Scientist: How does a binder cover a helical surface where greasy side chains lie among charged ones, without cutting those charges off from water? That is the problem posed by this DUF1330 domain-containing protein from Burkholderiales.

The target is: MSAYLIARVKIDYPDIYAKYTALTPAIVEAHGGKFLSRGRPPLTLEGPREDRRVVVVEFPDMECAKAFYESAEYQSAKAIRETASEAEFVIVPGTPS

The starting minibinder is: DEEEIEELERFIKIAKKIDKPLLDIAIALIKILPALGGKNGSGAARIIKRIIQMLFKIMDTIDKEIIKAMKKLEEAKKKQQ

Structure prediction before any mutation:
């Protein structure tokens, strides 16, 4: 049963943030993840306009998604992200098929 | 002051030039880790992980200094208006 990591990111320093985005594909792949949406502008249908970058990553299960987030490599990349941005991250389980 | 602006701009440019090869090395090392871990949980994998962490620490320091310089540059440009 897949799991989905959803990130909403307000980018303060784009050049520094770009280092984070260069690092994350290798780390995501190492944990079996796949980018489903990677920051193309969202369309807001209801509520406050979403101006932040929105990313969706699919993982094989909740344990893989959690291992990715807790990995030493991701936590180091996260430090760069936090220097350059403000973010909200959540992992949600997929529906059983 | 113009001298401060020029100094800050030079620092930011140099810091970004130093930062780029560190990033490239970190990415390359991260990409080879899965192959090393599969074989023996090895001394080589541990050393590579330590090198990656050192690169991240250096890059974090550089990025924080870039941000400090960018804020000072913004302030200096406001005074020049």

Colleague: Every structure and binding effect here is computed, and none is measured. The binder starts with two helices against the target. Its helix 1 lies along the target's K19, A22, L23 and A26, while helix 2 reaches the target's Y13, I16 and I80.

Scientist: What does the binder edit pair K16N/G38F do in the first trial?

Colleague: It is predicted to be harmful. In helix 1, K16 forms a salt bridge with the target's D15, whereas N16 only grazes the target's K19. Loop position 38 makes no lasting contact either way. The lost charge pair may matter, but the edits aren't separated.

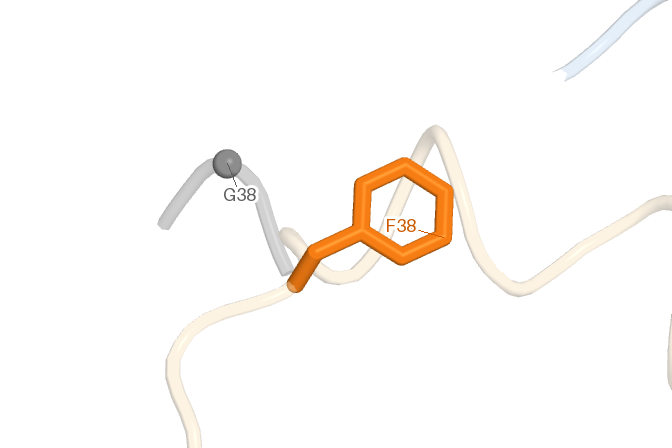
G38F, with the old binder laid onto the new pose, the old side chain gray and the new orange; target residues, blue in close-ups, are too distant to draw. Dashes in these pictures mark polar contacts in a single prediction; a bond that most other predictions lack is treated as absent in the text.

Scientist: And Q53L/F56M, both in helix 2?

Colleague: Computed binding hardly moves, so the starting design stays. L53 settles against the target's A72, which glutamine only brushes. M56 keeps the target's L23 and S76 but lacks phenylalanine's contacts with A77 and I80. Gains and losses may cancel.

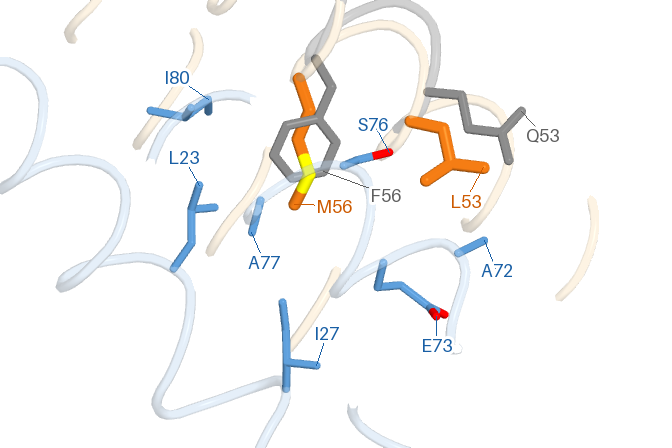
Q53L/F56M near the target's L23, A72, S76, A77 and I80.

Scientist: How about K39F/M70H?

Colleague: That makes a poorer predicted binder. Position 39 has no steady hold on the target before or after. Further along helix 2, M70 rests against the target's Y13, and H70 loses that contact in this pose, a possible cause.

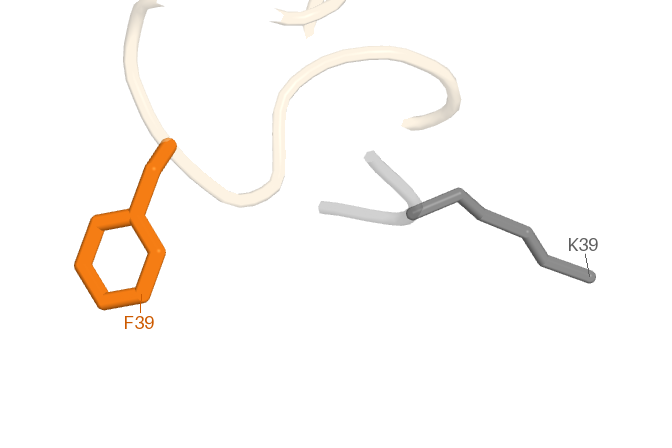
K39F, with the old binder laid onto the new pose and no target residue near enough to draw.

Scientist: What happens with I30E/D63E?

Colleague: The design is far less likely to bind, by the model, which cannot place it confidently. Originally, the binder's I30 covers the target's A26 and I27, and D63 lies against the target's I16 and pairs with K19. Burying glutamate in a nonpolar patch is probably costly, though either edit could be responsible.

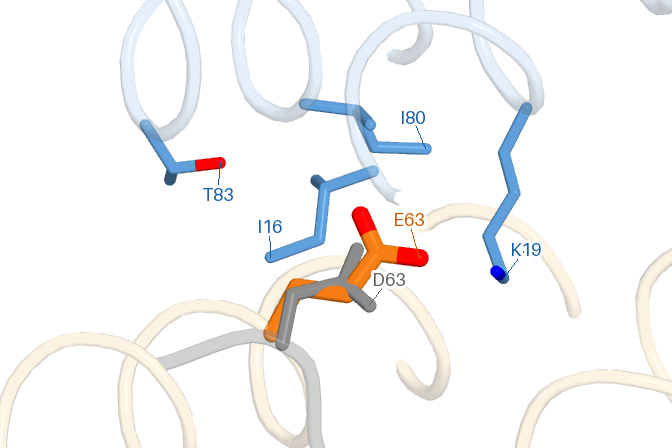
D63E with the target's I16, K19, I80 and T83.

Scientist: Does L23V/P34M, in helix 1, change anything?

Colleague: It is predicted to be harmless, but brings no gain and is left behind. The shorter V23 keeps the target's K19 and loses the target's L23. M34 reaches the target's E29 and A30, where proline only skims A30, which perhaps compensates.

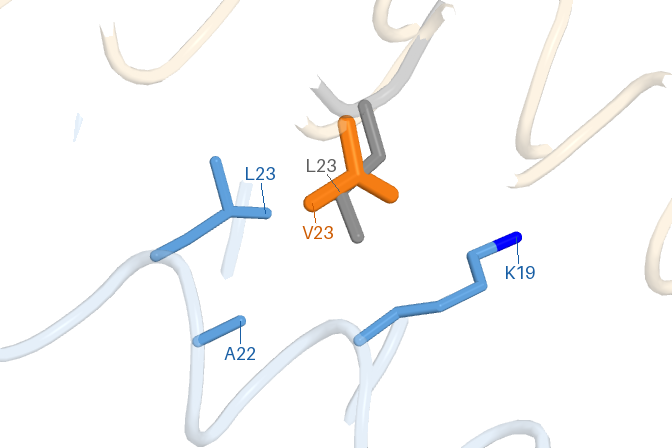
L23V beside the target's K19, A22 and L23.

Scientist: What about F56M/D63A?

Colleague: Computed binding goes up, and this becomes the best design so far. M56 holds the target's L23, S76 and A77, though not I80. A63 gives up aspartate's contacts with the target's I16 and K19, salt bridge included, and meets T83. The binder's I66 now reaches the target's I16. Removing a charge from beside that isoleucine may outweigh the lost bridge, although neither edit is tested alone.

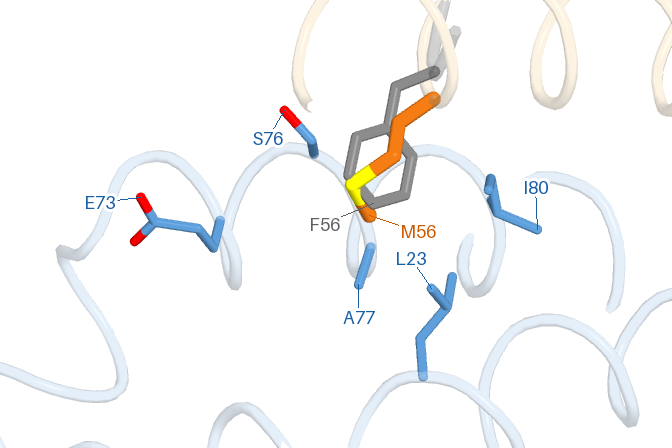
F56M among the target's L23, S76, A77 and I80.

Scientist: Building on that, what does A26M/L33H do?

Colleague: This is expected to be a much weaker binder, with no reliable pose. Before these helix 1 edits, the binder's A26 just touches the target's L23, and L33 leans on the target's E73. Methionine may crowd a tight spot, but without trustworthy new contacts that is a guess.

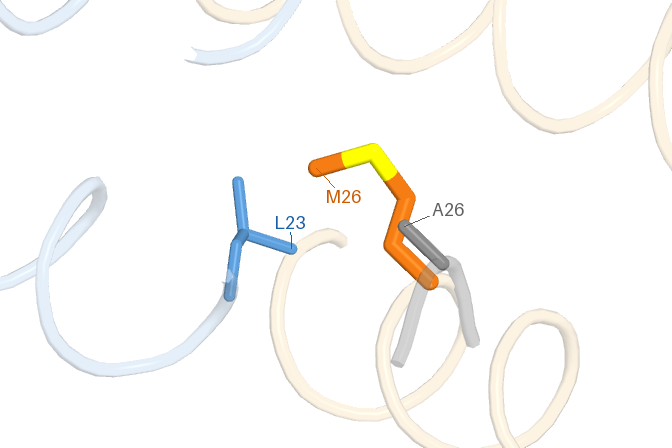
A26M next to the target's L23.

Scientist: And M56I/M70I?

Colleague: Predicted binding is about level, so both methionines stay. I56 trades the target's A77 for I80, and I70 meets the target's Y13 as methionine does. Both positions seem to accept a branched nonpolar side chain.

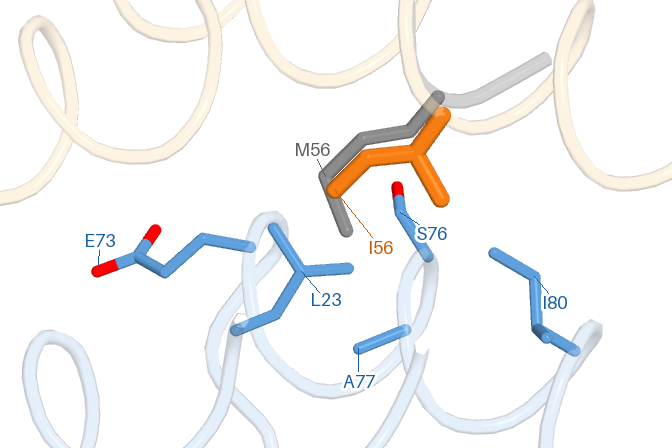
M56I with the target's L23, S76, A77 and I80.

Scientist: How does K16N/M70H fare?

Colleague: The pair is predicted to be helpful and is carried forward. N16 replaces lysine's salt bridge to the target's D15 with hydrogen bonds to both D15 and K19, as an amide can donate and accept. H70 keeps the contact with the target's Y13 and adds a hydrogen bond to D15. Each edit appears in an earlier losing pair without these bonds, so their value seems to depend on the rest of the binder.

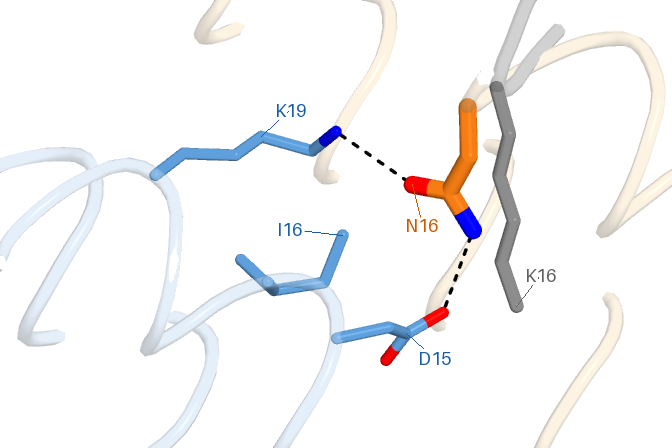
K16N by the target's D15, I16 and K19.

Scientist: What comes of L23I/K71V?

Colleague: The effect is predicted to be neutral, and neither edit is kept. I23 retains the target's K19 and L23 but loses A22, apparently at little cost. Position 71, in helix 2, only brushes the target's Y13 with either side chain.

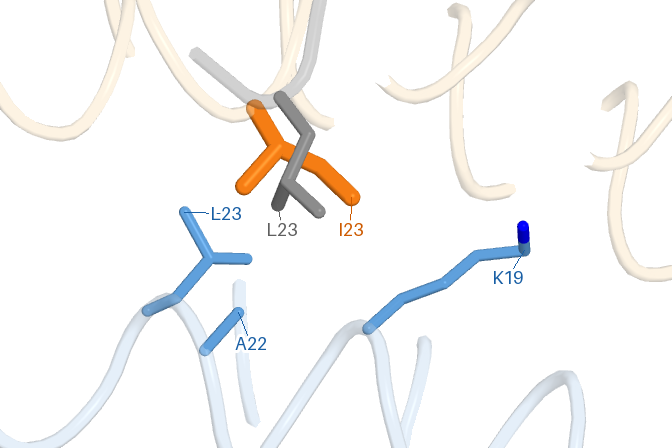
L23I facing the target's K19, A22 and L23.

Scientist: And M56V/D60T?

Colleague: Computed binding holds steady, leaving the best design so far unchanged. V56 keeps the target's S76 and gains I80 while losing L23 and A77. Nearby in helix 2, T60 stays as loosely placed as aspartate against the target's A79, I80 and T83.

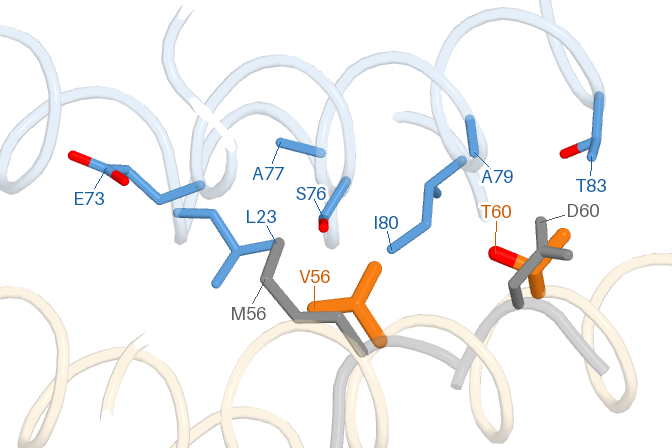
M56V/D60T near the target's L23, S76, A77, A79, I80 and T83.

Scientist: What does K20D/D60V give?

Colleague: A better predicted binder, which becomes the best design so far. Position 20, in helix 1, makes no lasting contact either way. V60 nestles against the target's A79 and I80, and the binder's M56 now reaches I80 too. Valine resembles threonine in shape but has no hydroxyl, so it plausibly suits this greasy patch better. Still, K20D may contribute indirectly, and the binder's N16 also gains contacts with the target's K19.

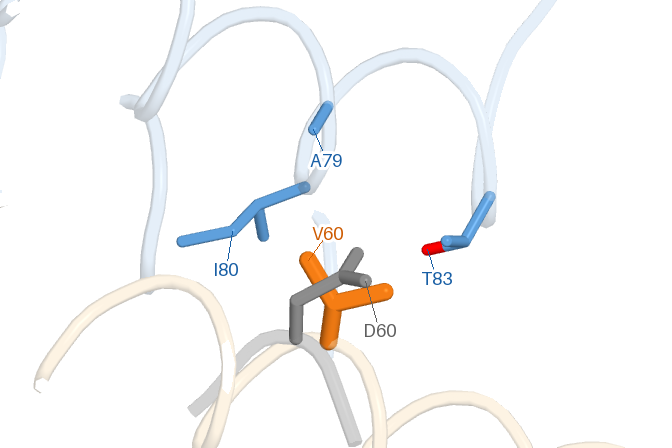
D60V beside the target's A79, I80 and T83.

Scientist: How about L33W/H70R?

Colleague: Computed binding goes down. W33, like leucine at this stage, scarcely reaches the target's E73. R70 stays on the target's Y13 and turns the hydrogen bond to D15 into a salt bridge. Elsewhere, the binder's N16 loses packing against the target's K19, and P34 against the target's A30. The new charge pair doesn't ensure a gain, and the cause is unclear.

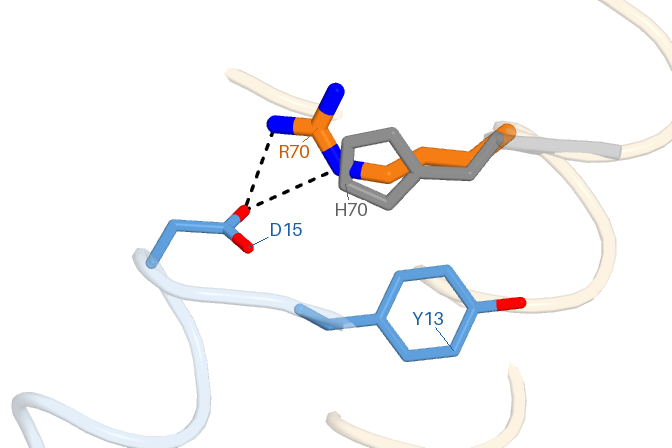
H70R with the target's Y13 and D15.

Scientist: What about G38F/I67V?

Colleague: The design is about as likely to bind, by the model, and isn't adopted. Unlike glycine, F38 reaches from the loop to the target's H31. In helix 2, I67 spans the target's Y13, I16 and T83, while V67 keeps only Y13. This could be an even trade.

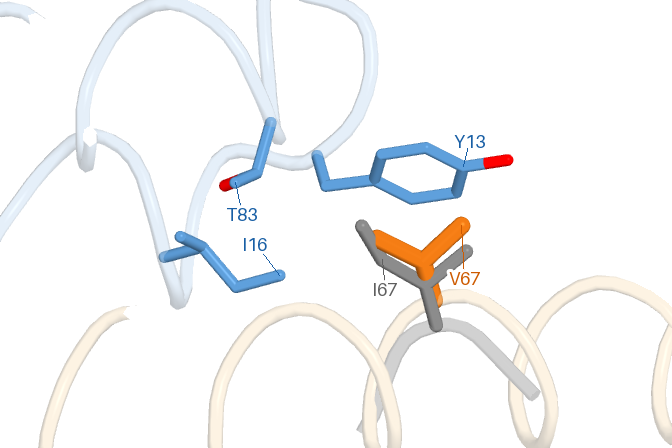
I67V near the target's Y13, I16 and T83.

Scientist: And N16E/L23A?

Colleague: That is predicted to be very harmful. E16 puts a negative charge beside the target's D15 and loses asparagine's side-chain hydrogen bonds. A23 loses the target's K19 and A22 and hardly reaches its L23. The binder's D20 takes over D19's salt bridge to the target's K19, and H70 loses its bond to the target's D15. Repulsion and lost nonpolar contact could both contribute.

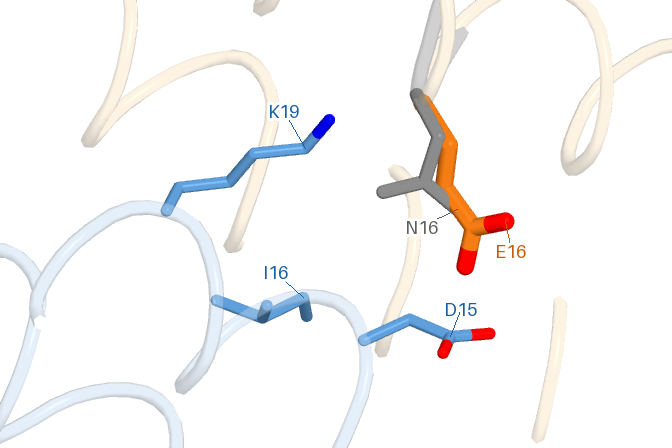
N16E by the target's D15, I16 and K19.

Scientist: What does L23I/I67V do?

Colleague: Computed binding is essentially unchanged, so the pair is dropped. I23 again loses the target's A22, and V67 the target's I16 and T83. With no new contact to compensate, modest changes seem tolerable at both positions.

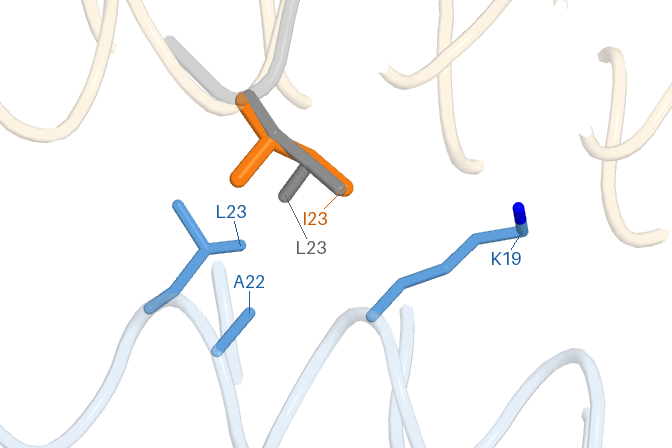
L23I against the target's K19, A22 and L23.

Scientist: Which design comes out best overall?

Colleague: The one carrying K16N/K20D/F56M/D60V/D63A/M70H. It is a far better predicted binder than the start, with a confidently modelled interface.

Its sequence is: DEEEIEELERFIKIANKIDDPLLDIAIALIKILPALGGKNGSGAARIIKRIIQMLMKIMVTIAKEIIKAHKKLEEAKKKQQ

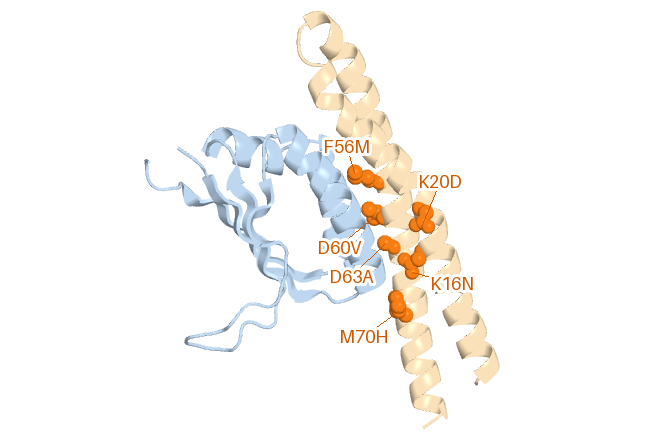
The final complex, with the target pale blue, the binder pale orange and side chains that differ from the start as orange spheres.

Scientist: So what does this target want from a binder?

Colleague: The predictions favor a nonpolar core with polar partners at its edge. In helix 1, the binder's L23, I27 and I30 cover the target's A22, L23, A26 and I27. In helix 2, M56 and V60 cover the patch around the target's I80, while small A63, with I66 and I67, meets the target's I16. Several nonpolar side chains fit positions 23, 56 and 67. At the edge, the binder's N16 and H70 hydrogen-bond to the target's D15, H70 also rests on the target's Y13, and the binder's D19 pairs with the target's K19.

Because the edits come in pairs, the warnings are inferences. The predictions favor avoiding acids at binder positions 16, 30, 60 and 63, shrinking 23 to alanine, or adding bulk at 26 and 33.